# Mutating a minibinder against a bacterial mismatch-specific DNA glycosylase

This site on a bacterial mismatch-specific DNA glycosylase poses a mixed chemical problem. Its helices and loops place prolines, glycines and hydrophobic side chains beside lysines and arginines, so a binder must cover nonpolar surface while accommodating charges and exposed backbone. All structures and binding outcomes here were computed, and none was measured.

Target sequence: MLDDILDHHLNIVFCGTAAGAVSAKRNQYYAGPGNKFWPTLYKIGLTPRLLSPSEYRSVGQYGIGLTDVVKGQSGSDADIDFKSSNPQVLREKMLHYQPKILAFNGKKSAQVFLGKTRIALGLQTDMIGKTQLVVLPSTSGAANGFWQESTWFELAGLLDI

Starting binder, 93 residues: MKYTKEELLMIAFELVNLVPDLNKEFDDKVVSGKFDEKVAEKFAKKYQKAVKKEAKKSLKKIKEARKKAKKELSLLNKDGIDLMKAMIKKWFG

Predicted structure:
């Protein structure tokens, strides 16, 4: 069970659908070798060095938070029972912590959270209070065919880095 | 070799994206709970071999694309204005 990494005054919170199988087994965010999350954070300048998945608890020092739409379940999107999820819990967390950006790691997490069947990548018109919403291509190895690194660099531009 | 340790790790992470089936095999082994240093060494050898194979395939594709581009450039240098005139005439009458 992966706990959220949330605090006040965060610049950005990354939100996936649910923990993958390796991530759940190791109790570390984005822990599979094919997941591009940690290398991408470093490449776009959000972390000053390449963090390993075991260092996920330290992201707060860089203004970064971590969560998922679905807690208490793990695996691929096909393994998740979305009908039992409650996206309002995530909405309440964001209203409480008020990060500058909530960034969805993949369209599926955004679709589930917003209740929409079609979502474009990038900055959304929807907001949670003052928190801006961004949809990113998934860092999962299963999404390699849809990977757009440029969208992740555009995110860095929104954070003025 | 002139790479820092961190640069080498970034390269390795990029290279394993070439072998998604092996990443799945690795993930399954971790989830099974039977992952130890001996298994890690076996996977390191598997990764080196699989990534090398994919890199060779990519290099072959690049060589083929360069050959095609060189041929196209030769055609443009020889009769490029006439070729563009013919294309414009076909499109606009």
């Amino acid at each position: 069970m992966l706990d959220d990494i949330l605090d006040h005054h965060l610049n950005i919170v990354f939100c996936g659908t649910a923990a993958g199988a390796v991530s759940a087994k190791r109790n570390q965010y984005y822990a599979g070798p094919g997941n591009k999350f940690w290398p991408t954070l470093y490449k776009i300048g959000l972390t000053p060095r390449l963090l390993s998945p075991s260092e996920y608890r330290s992201v707060g020092q860089y203004g970064i938070g971590l969560t998922d739409v679905v807690k208490g379940q793990s695996g691929s999107d096909a393994d998740i029972d979305f009908k039992s999820s409650n996206p309002q819990v995530l909405r309440e967390k964001m209203l409480h912590y008020q990060p500058k950006i909530l960034a969805f790691n993949g369209k599926k997490s955004a679709q589930v959270f917003l209740g929409k069947t079609r979502i474009a990548l990038g900055l959304q018109t929807d907001m949670i209070g003052k928190t801006q919403l961004v949809v990113l291509p998934s860092t999962s190895g299963a999404a390699n065919g849809f990977w757009q690194e440029s969208t992740w660099f555009e995110l860095a531009g929104l954070l003025d880095i | 070799m002139k790479y820092t340790k961190e640069e080498l790790l970034m390269i390795a992470f990029e290279l394993v994206n070439l072998v998604p089936d092996l990443n799945k095999e690795f993930d399954d082994k971790v989830v099974s709970g039977k992952f130890d240093e001996k298994v890690a060494e076996k996977f390191a050898k598997k990764y080196q071999k699989a990534v090398k194979k994919e890199a060779k395939k990519s290099l072959k594709k690049i060589k083929e694309a360069r050959k095609k581009a060189k041929k196209e450039l030769s055609l443009l240098n020889k009769d490029g204005i006439d070729l563009m005139k013919a294309m414009i005439k076909k499109w606009f009458g």

In the starting model, binder helix 1 lay against target Lys36, Pro39, Tyr42, Lys43, Arg49 and Leu50, while helix 2 met target Ala21, Val22, Arg26 and Pro33. Below, mutations and numbered helices belong to the binder. Each step was built on the best design so far and ranked against it.

## Step 1: p.Val16Ala, p.Asn17Pro and p.Val31Ile

This variant ranked far lower, with no reliable binding mode. In helix 1, Val16 had grazed target Pro33 and Asn17 had rested on target Lys36; in helix 2, Val31 had covered target Ala21 and Val22. Proline lacks a backbone amide hydrogen and may have disrupted helix 1, though its effect was not isolated.

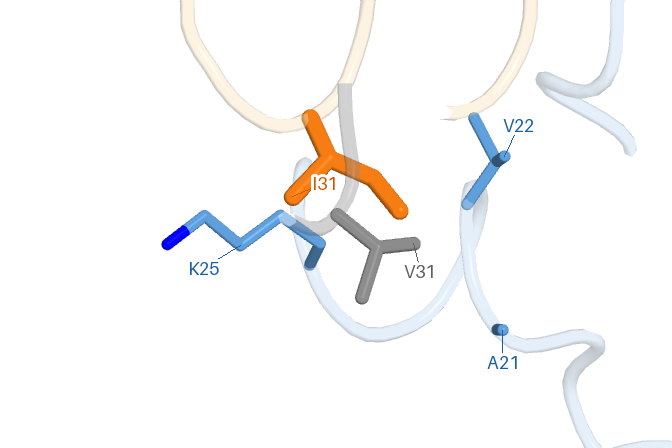
Binder p.Val31Ile near target Ala21, Val22 and Lys25, with the old side chain gray, the new one orange and target residues blue. In every panel, a dashed line is a polar contact in that particular model; only those that persist from model to model count as bonds in the text.

## Step 2: p.Phe13Tyr and p.Asn23Phe

The pair ranked far lower and could not be placed confidently. Phe13 in helix 1 had packed against target Pro39 and Leu50, a nonpolar patch that might resist tyrosine's hydroxyl. Alternatively, phenylalanine may have been too large where Asn23 of helix 2 had brushed target Pro33 and Gly34.

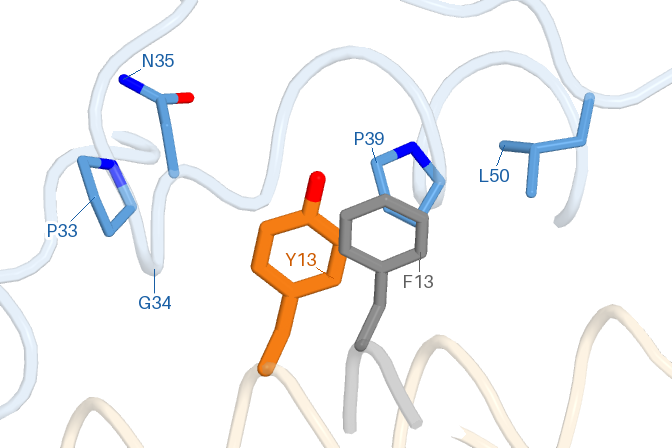
Binder p.Phe13Tyr near target Pro33, Pro39 and Leu50.

## Step 3: p.Val16Ile

With this mutation the design ranked higher. Valine had scarcely reached target Pro33, whereas isoleucine packed against it, probably because the extra carbon bridged a small gap to the nonpolar ring. Ile16 was carried forward.

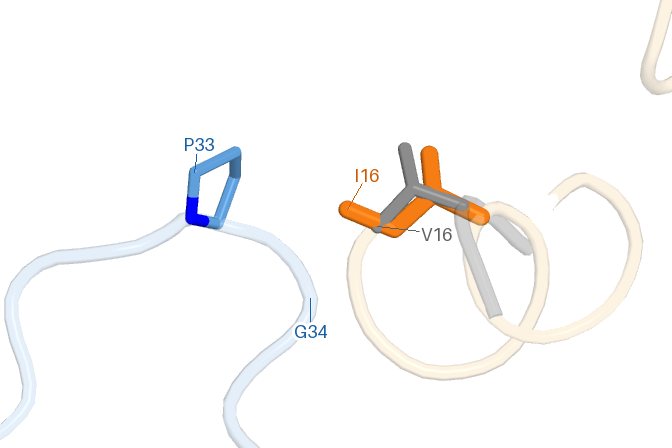
Binder p.Val16Ile beside target Pro33 and Gly34.

## Step 4: p.Phe26Ile and p.Lys90Phe

Together these ranked higher, and both were kept. Ile26 in helix 2 lay against target Pro33, as phenylalanine had. Position 90 in helix 4 made no lasting target contact before or after, so the contacts left the gain unexplained.

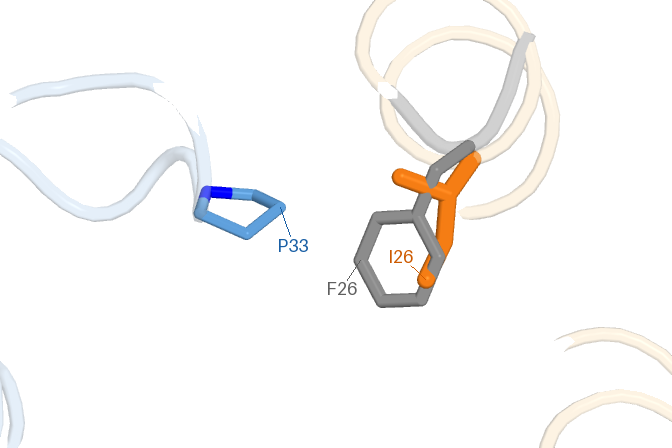
Binder p.Phe26Ile beside target Pro33.

## Step 5: p.Glu6Trp and p.Asn23His

The result ranked far lower. Glu6 in helix 1 had hydrogen-bonded to target Tyr42 and the backbone of target Leu50. Tryptophan packed against target Tyr42, Arg49 and Leu50 but formed neither bond. His23 kept the contact with target Gly34 and added Pro33. The lost hydrogen bonds may have outweighed the added packing, although histidine could also have contributed.

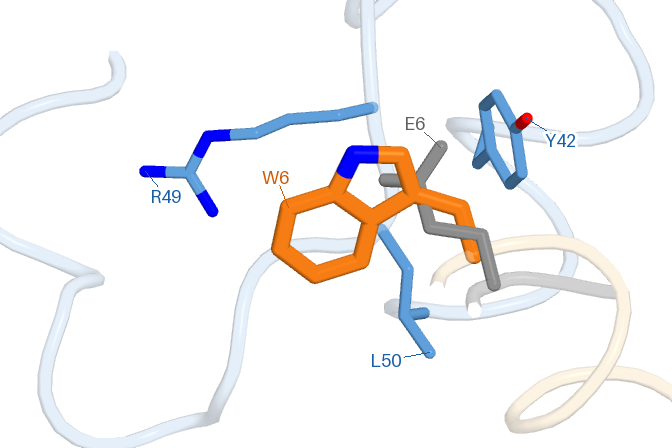
Binder p.Glu6Trp among target Tyr42, Arg49 and Leu50.

## Step 6: p.Asp21Glu, p.Asp27Glu and p.Ala65Asp

These mutations ranked far lower, leaving the binder's position uncertain. Asp27 in helix 2 had touched target Val22, while Asp21 (helix 2) and Ala65 (helix 4) had no persistent target partners. The contacts did not reveal the cause.

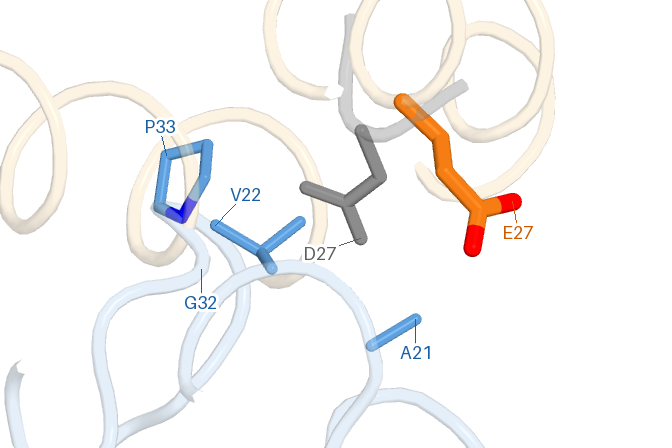
Binder p.Asp27Glu, overlaid on the earlier pose, near target Val22, Gly32 and Pro33.

## Step 7: p.Glu6Val and p.Glu14Trp

The design ranked far lower and yielded no dependable complex. Valine's side chain cannot make Glu6's hydrogen bonds, and tryptophan cannot replace the salt bridge from Glu14, also in helix 1, to target Lys43. Either loss could have mattered.

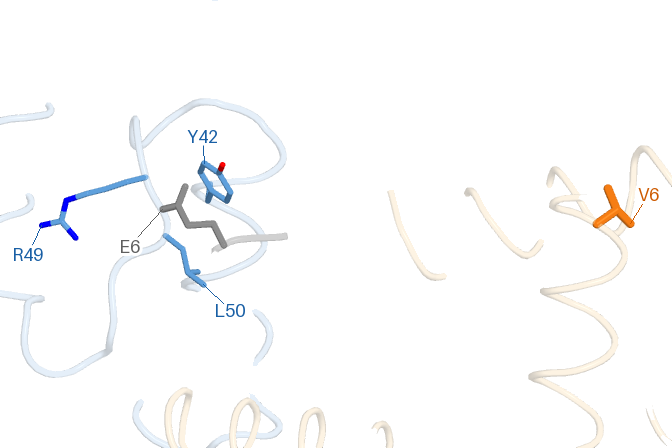
Binder p.Glu6Val, overlaid on the earlier pose, near target Tyr42, Arg49 and Leu50.

## Step 8: p.Glu14Gln, p.Asp27Lys and p.Val30Asp

This combination ranked far lower, without a trustworthy placement. It neutralized the partner of target Lys43, reversed the charge beside target Val22, and put a carboxylate where Val30 of helix 2 had leaned on target Arg26. Any benefit from an acid near that arginine was evidently insufficient.

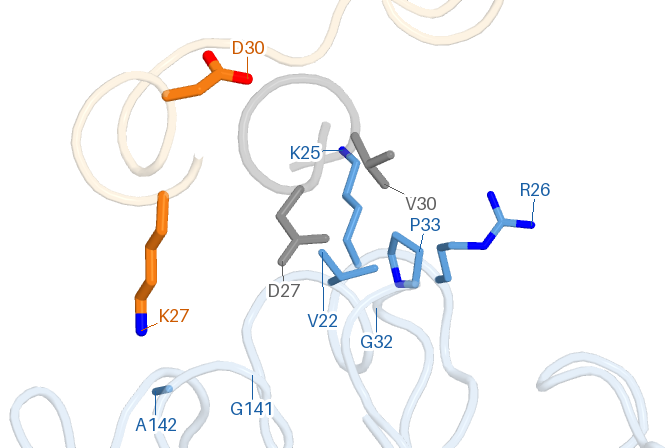
Binder p.Asp27Lys and p.Val30Asp, overlaid on the earlier pose, near target Val22, Lys25 and Arg26.

## Step 9: p.Asp27His

On its own, this mutation ranked far lower, and no convincing arrangement emerged. Histidine's rigid, mostly neutral ring was perhaps a poor substitute for the carboxylate beside target Val22, though Asp27 had shown no salt bridge to the target.

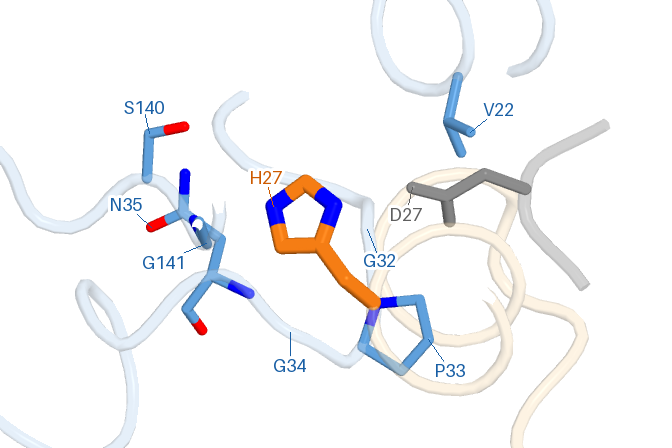
Binder p.Asp27His, overlaid on the earlier pose, near target Val22, Gly32 and Pro33.

## Step 10: p.Phe13Leu and p.Asn23Thr

The variant ranked far lower and its docking was unresolved. Leucine remains hydrophobic but may not have matched Phe13's flat ring against target Pro39. Threonine also introduced branching near the backbone where Asn23 had met target Gly34, so the cause stayed ambiguous.

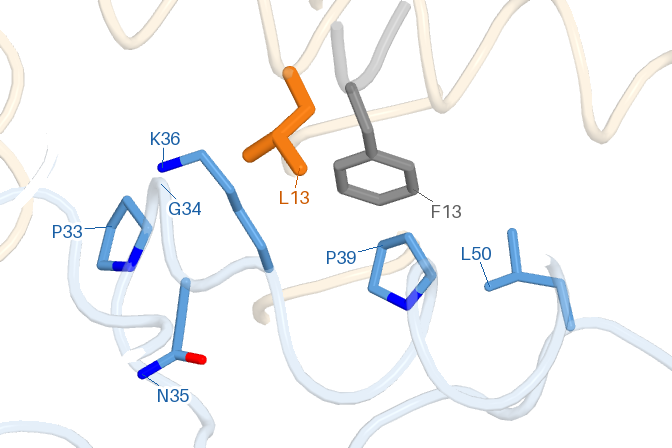
Binder p.Phe13Leu near target Lys36, Pro39 and Leu50.

## Step 11: p.Glu6Tyr and p.Tyr47Phe

A far lower rank followed, with no credible model of the complex. Tyr47 in helix 3 had only skimmed target Pro33, which made the loss of the hydrogen-bonding carboxylate at position 6 the likelier cause.

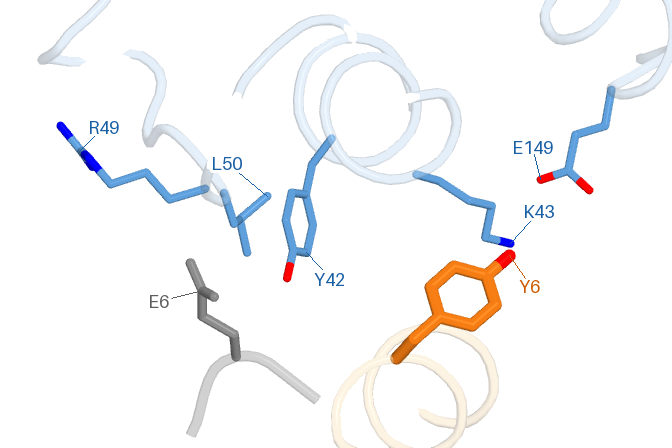
Binder p.Glu6Tyr, overlaid on the earlier pose, near target Tyr42, Arg49 and Leu50.

## Step 12: p.Glu6Tyr

Alone, this mutation also ranked far lower and left the orientation undetermined, so it sufficed without p.Tyr47Phe. Like tryptophan and valine, tyrosine presumably could not reproduce glutamate's bonds to target Tyr42 and the Leu50 backbone.

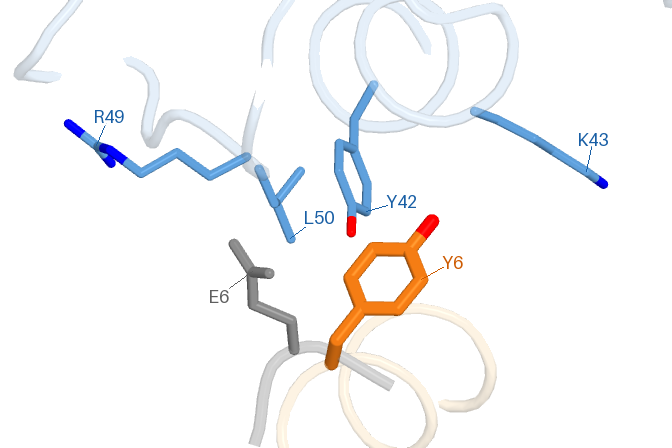
Binder p.Glu6Tyr near target Tyr42, Lys43, Arg49 and Leu50.

## Step 13: p.Val30Leu and p.Val31Asn

These neighboring changes ranked far lower, giving no secure fit. Leucine added bulk at the contact with target Arg26, and asparagine brought a polar amide to the position facing target Ala21 and Val22. Either could have spoiled the packing of helix 2.

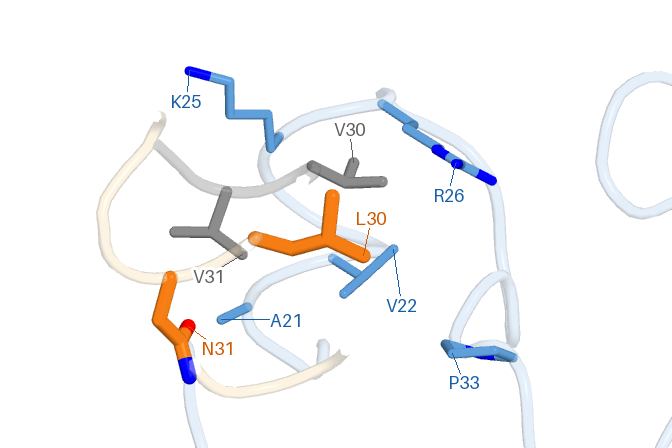
Binder p.Val30Leu and p.Val31Asn near target Ala21, Val22 and Arg26.

## Step 14: p.Asp27Glu, p.Ala50Ile and p.Ile62Pro

This design ranked far higher, and all three mutations were retained. Glu27, one carbon longer than aspartate, kept target Val22 and reached Gly32 and Pro33. Positions 50 (helix 3) and 62 (a loop) had no steady target contact before or after. Elsewhere, binder Phe90 settled against target Leu50, Leu51 and Ser52, while binder Ile26 lost target Pro33.

These shifts suggested that the binder had repacked or reseated itself. Because p.Asp27Glu had also been part of the far lower-ranked step 6, its effect may depend on the accompanying mutations, and it cannot take sole credit.

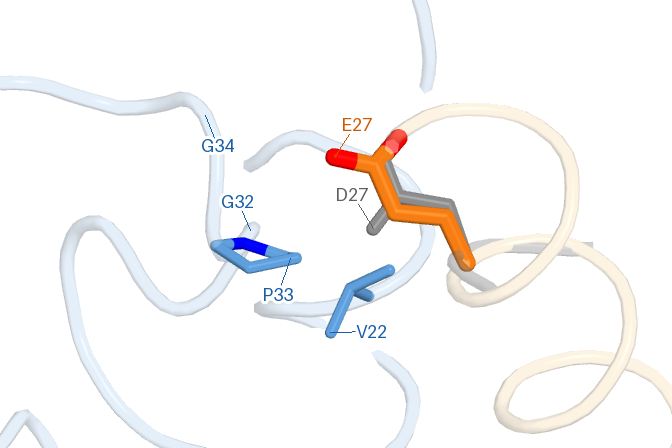
Binder p.Asp27Glu beside target Val22, Gly32 and Pro33.

## Step 15: p.Phe13Glu

The mutant ranked far lower, with no well-defined complex. A charge replaced the ring lying on target Pro39 and Leu50, probably sacrificing hydrophobic packing. The variants containing tyrosine or leucine here were also consistent with a preference for phenylalanine.

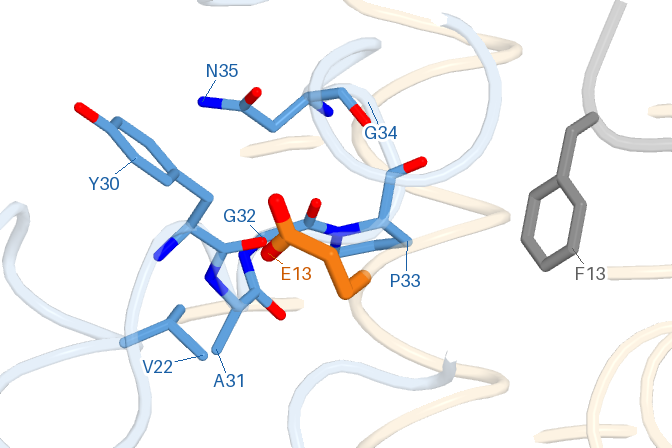
Binder p.Phe13Glu, overlaid on the earlier pose, near target Pro33, Gly34 and Asn35.

## Step 16: p.Pro20Val and p.Glu27Thr

With both changes the binder ranked far lower and could not be positioned reliably. Pro20 in helix 2 had just brushed target Asn144, but may have helped shape the binder's backbone. Threonine, short and uncharged, may have been unable to span target Val22, Gly32 and Pro33 as Glu27 did.

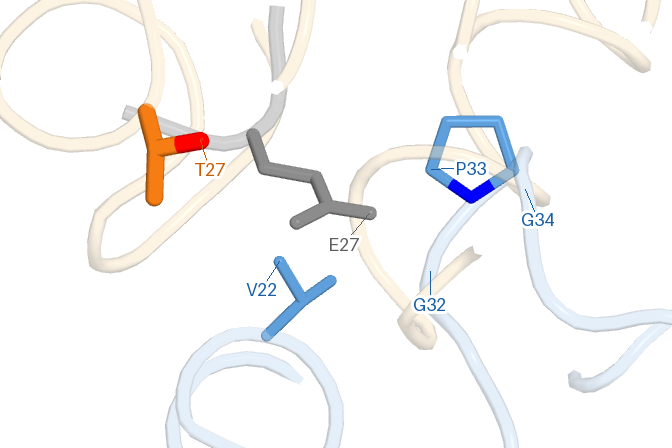
Binder p.Glu27Thr, overlaid on the earlier pose, near target Val22, Gly32 and Pro33.

## What this target wants from a binder

The best design came from step 14 and ranked far higher than the start, with a confidently predicted interface. It carried p.Val16Ile, p.Phe26Ile, p.Asp27Glu, p.Ala50Ile, p.Ile62Pro and p.Lys90Phe.

Final binder: MKYTKEELLMIAFELINLVPDLNKEIEDKVVSGKFDEKVAEKFAKKYQKIVKKEAKKSLKKPKEARKKAKKELSLLNKDGIDLMKAMIKFWFG

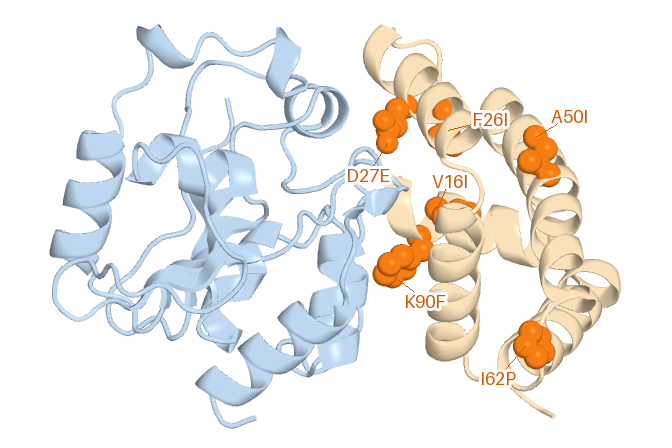
The final complex, with the target pale blue, the binder pale orange and side chains differing from the start as orange spheres.

In helix 1, the predictions favored Glu6 for hydrogen bonds to target Tyr42 and the Leu50 backbone, Phe13 over target Pro39 and Leu50, and Ile16 against target Pro33. Binder Leu9 and Met10, never varied, added nonpolar packing on target Leu50.

In helix 2, the preferred design placed Glu27 along target Val22, Gly32 and Pro33, with compact valines at 30 and 31 against target Arg26, Ala21 and Val22. These residues were tested only in combinations.

Helix 4 supplied aromatic packing. Binder Phe90 covered target Leu50 through Ser52. Binder Trp91 contacted target Ala31 through Pro33, Trp38, Pro39 and Pro53 and hydrogen-bonded to the Ala31 backbone, while the backbone of binder Phe92 bonded to target Arg26. Neither Trp91 nor Phe92 was varied.

The predictions argued most directly against tyrosine at binder position 6, glutamate at 13 and histidine at 27. Overall, they favored close nonpolar packing that preserved the existing hydrogen bonds.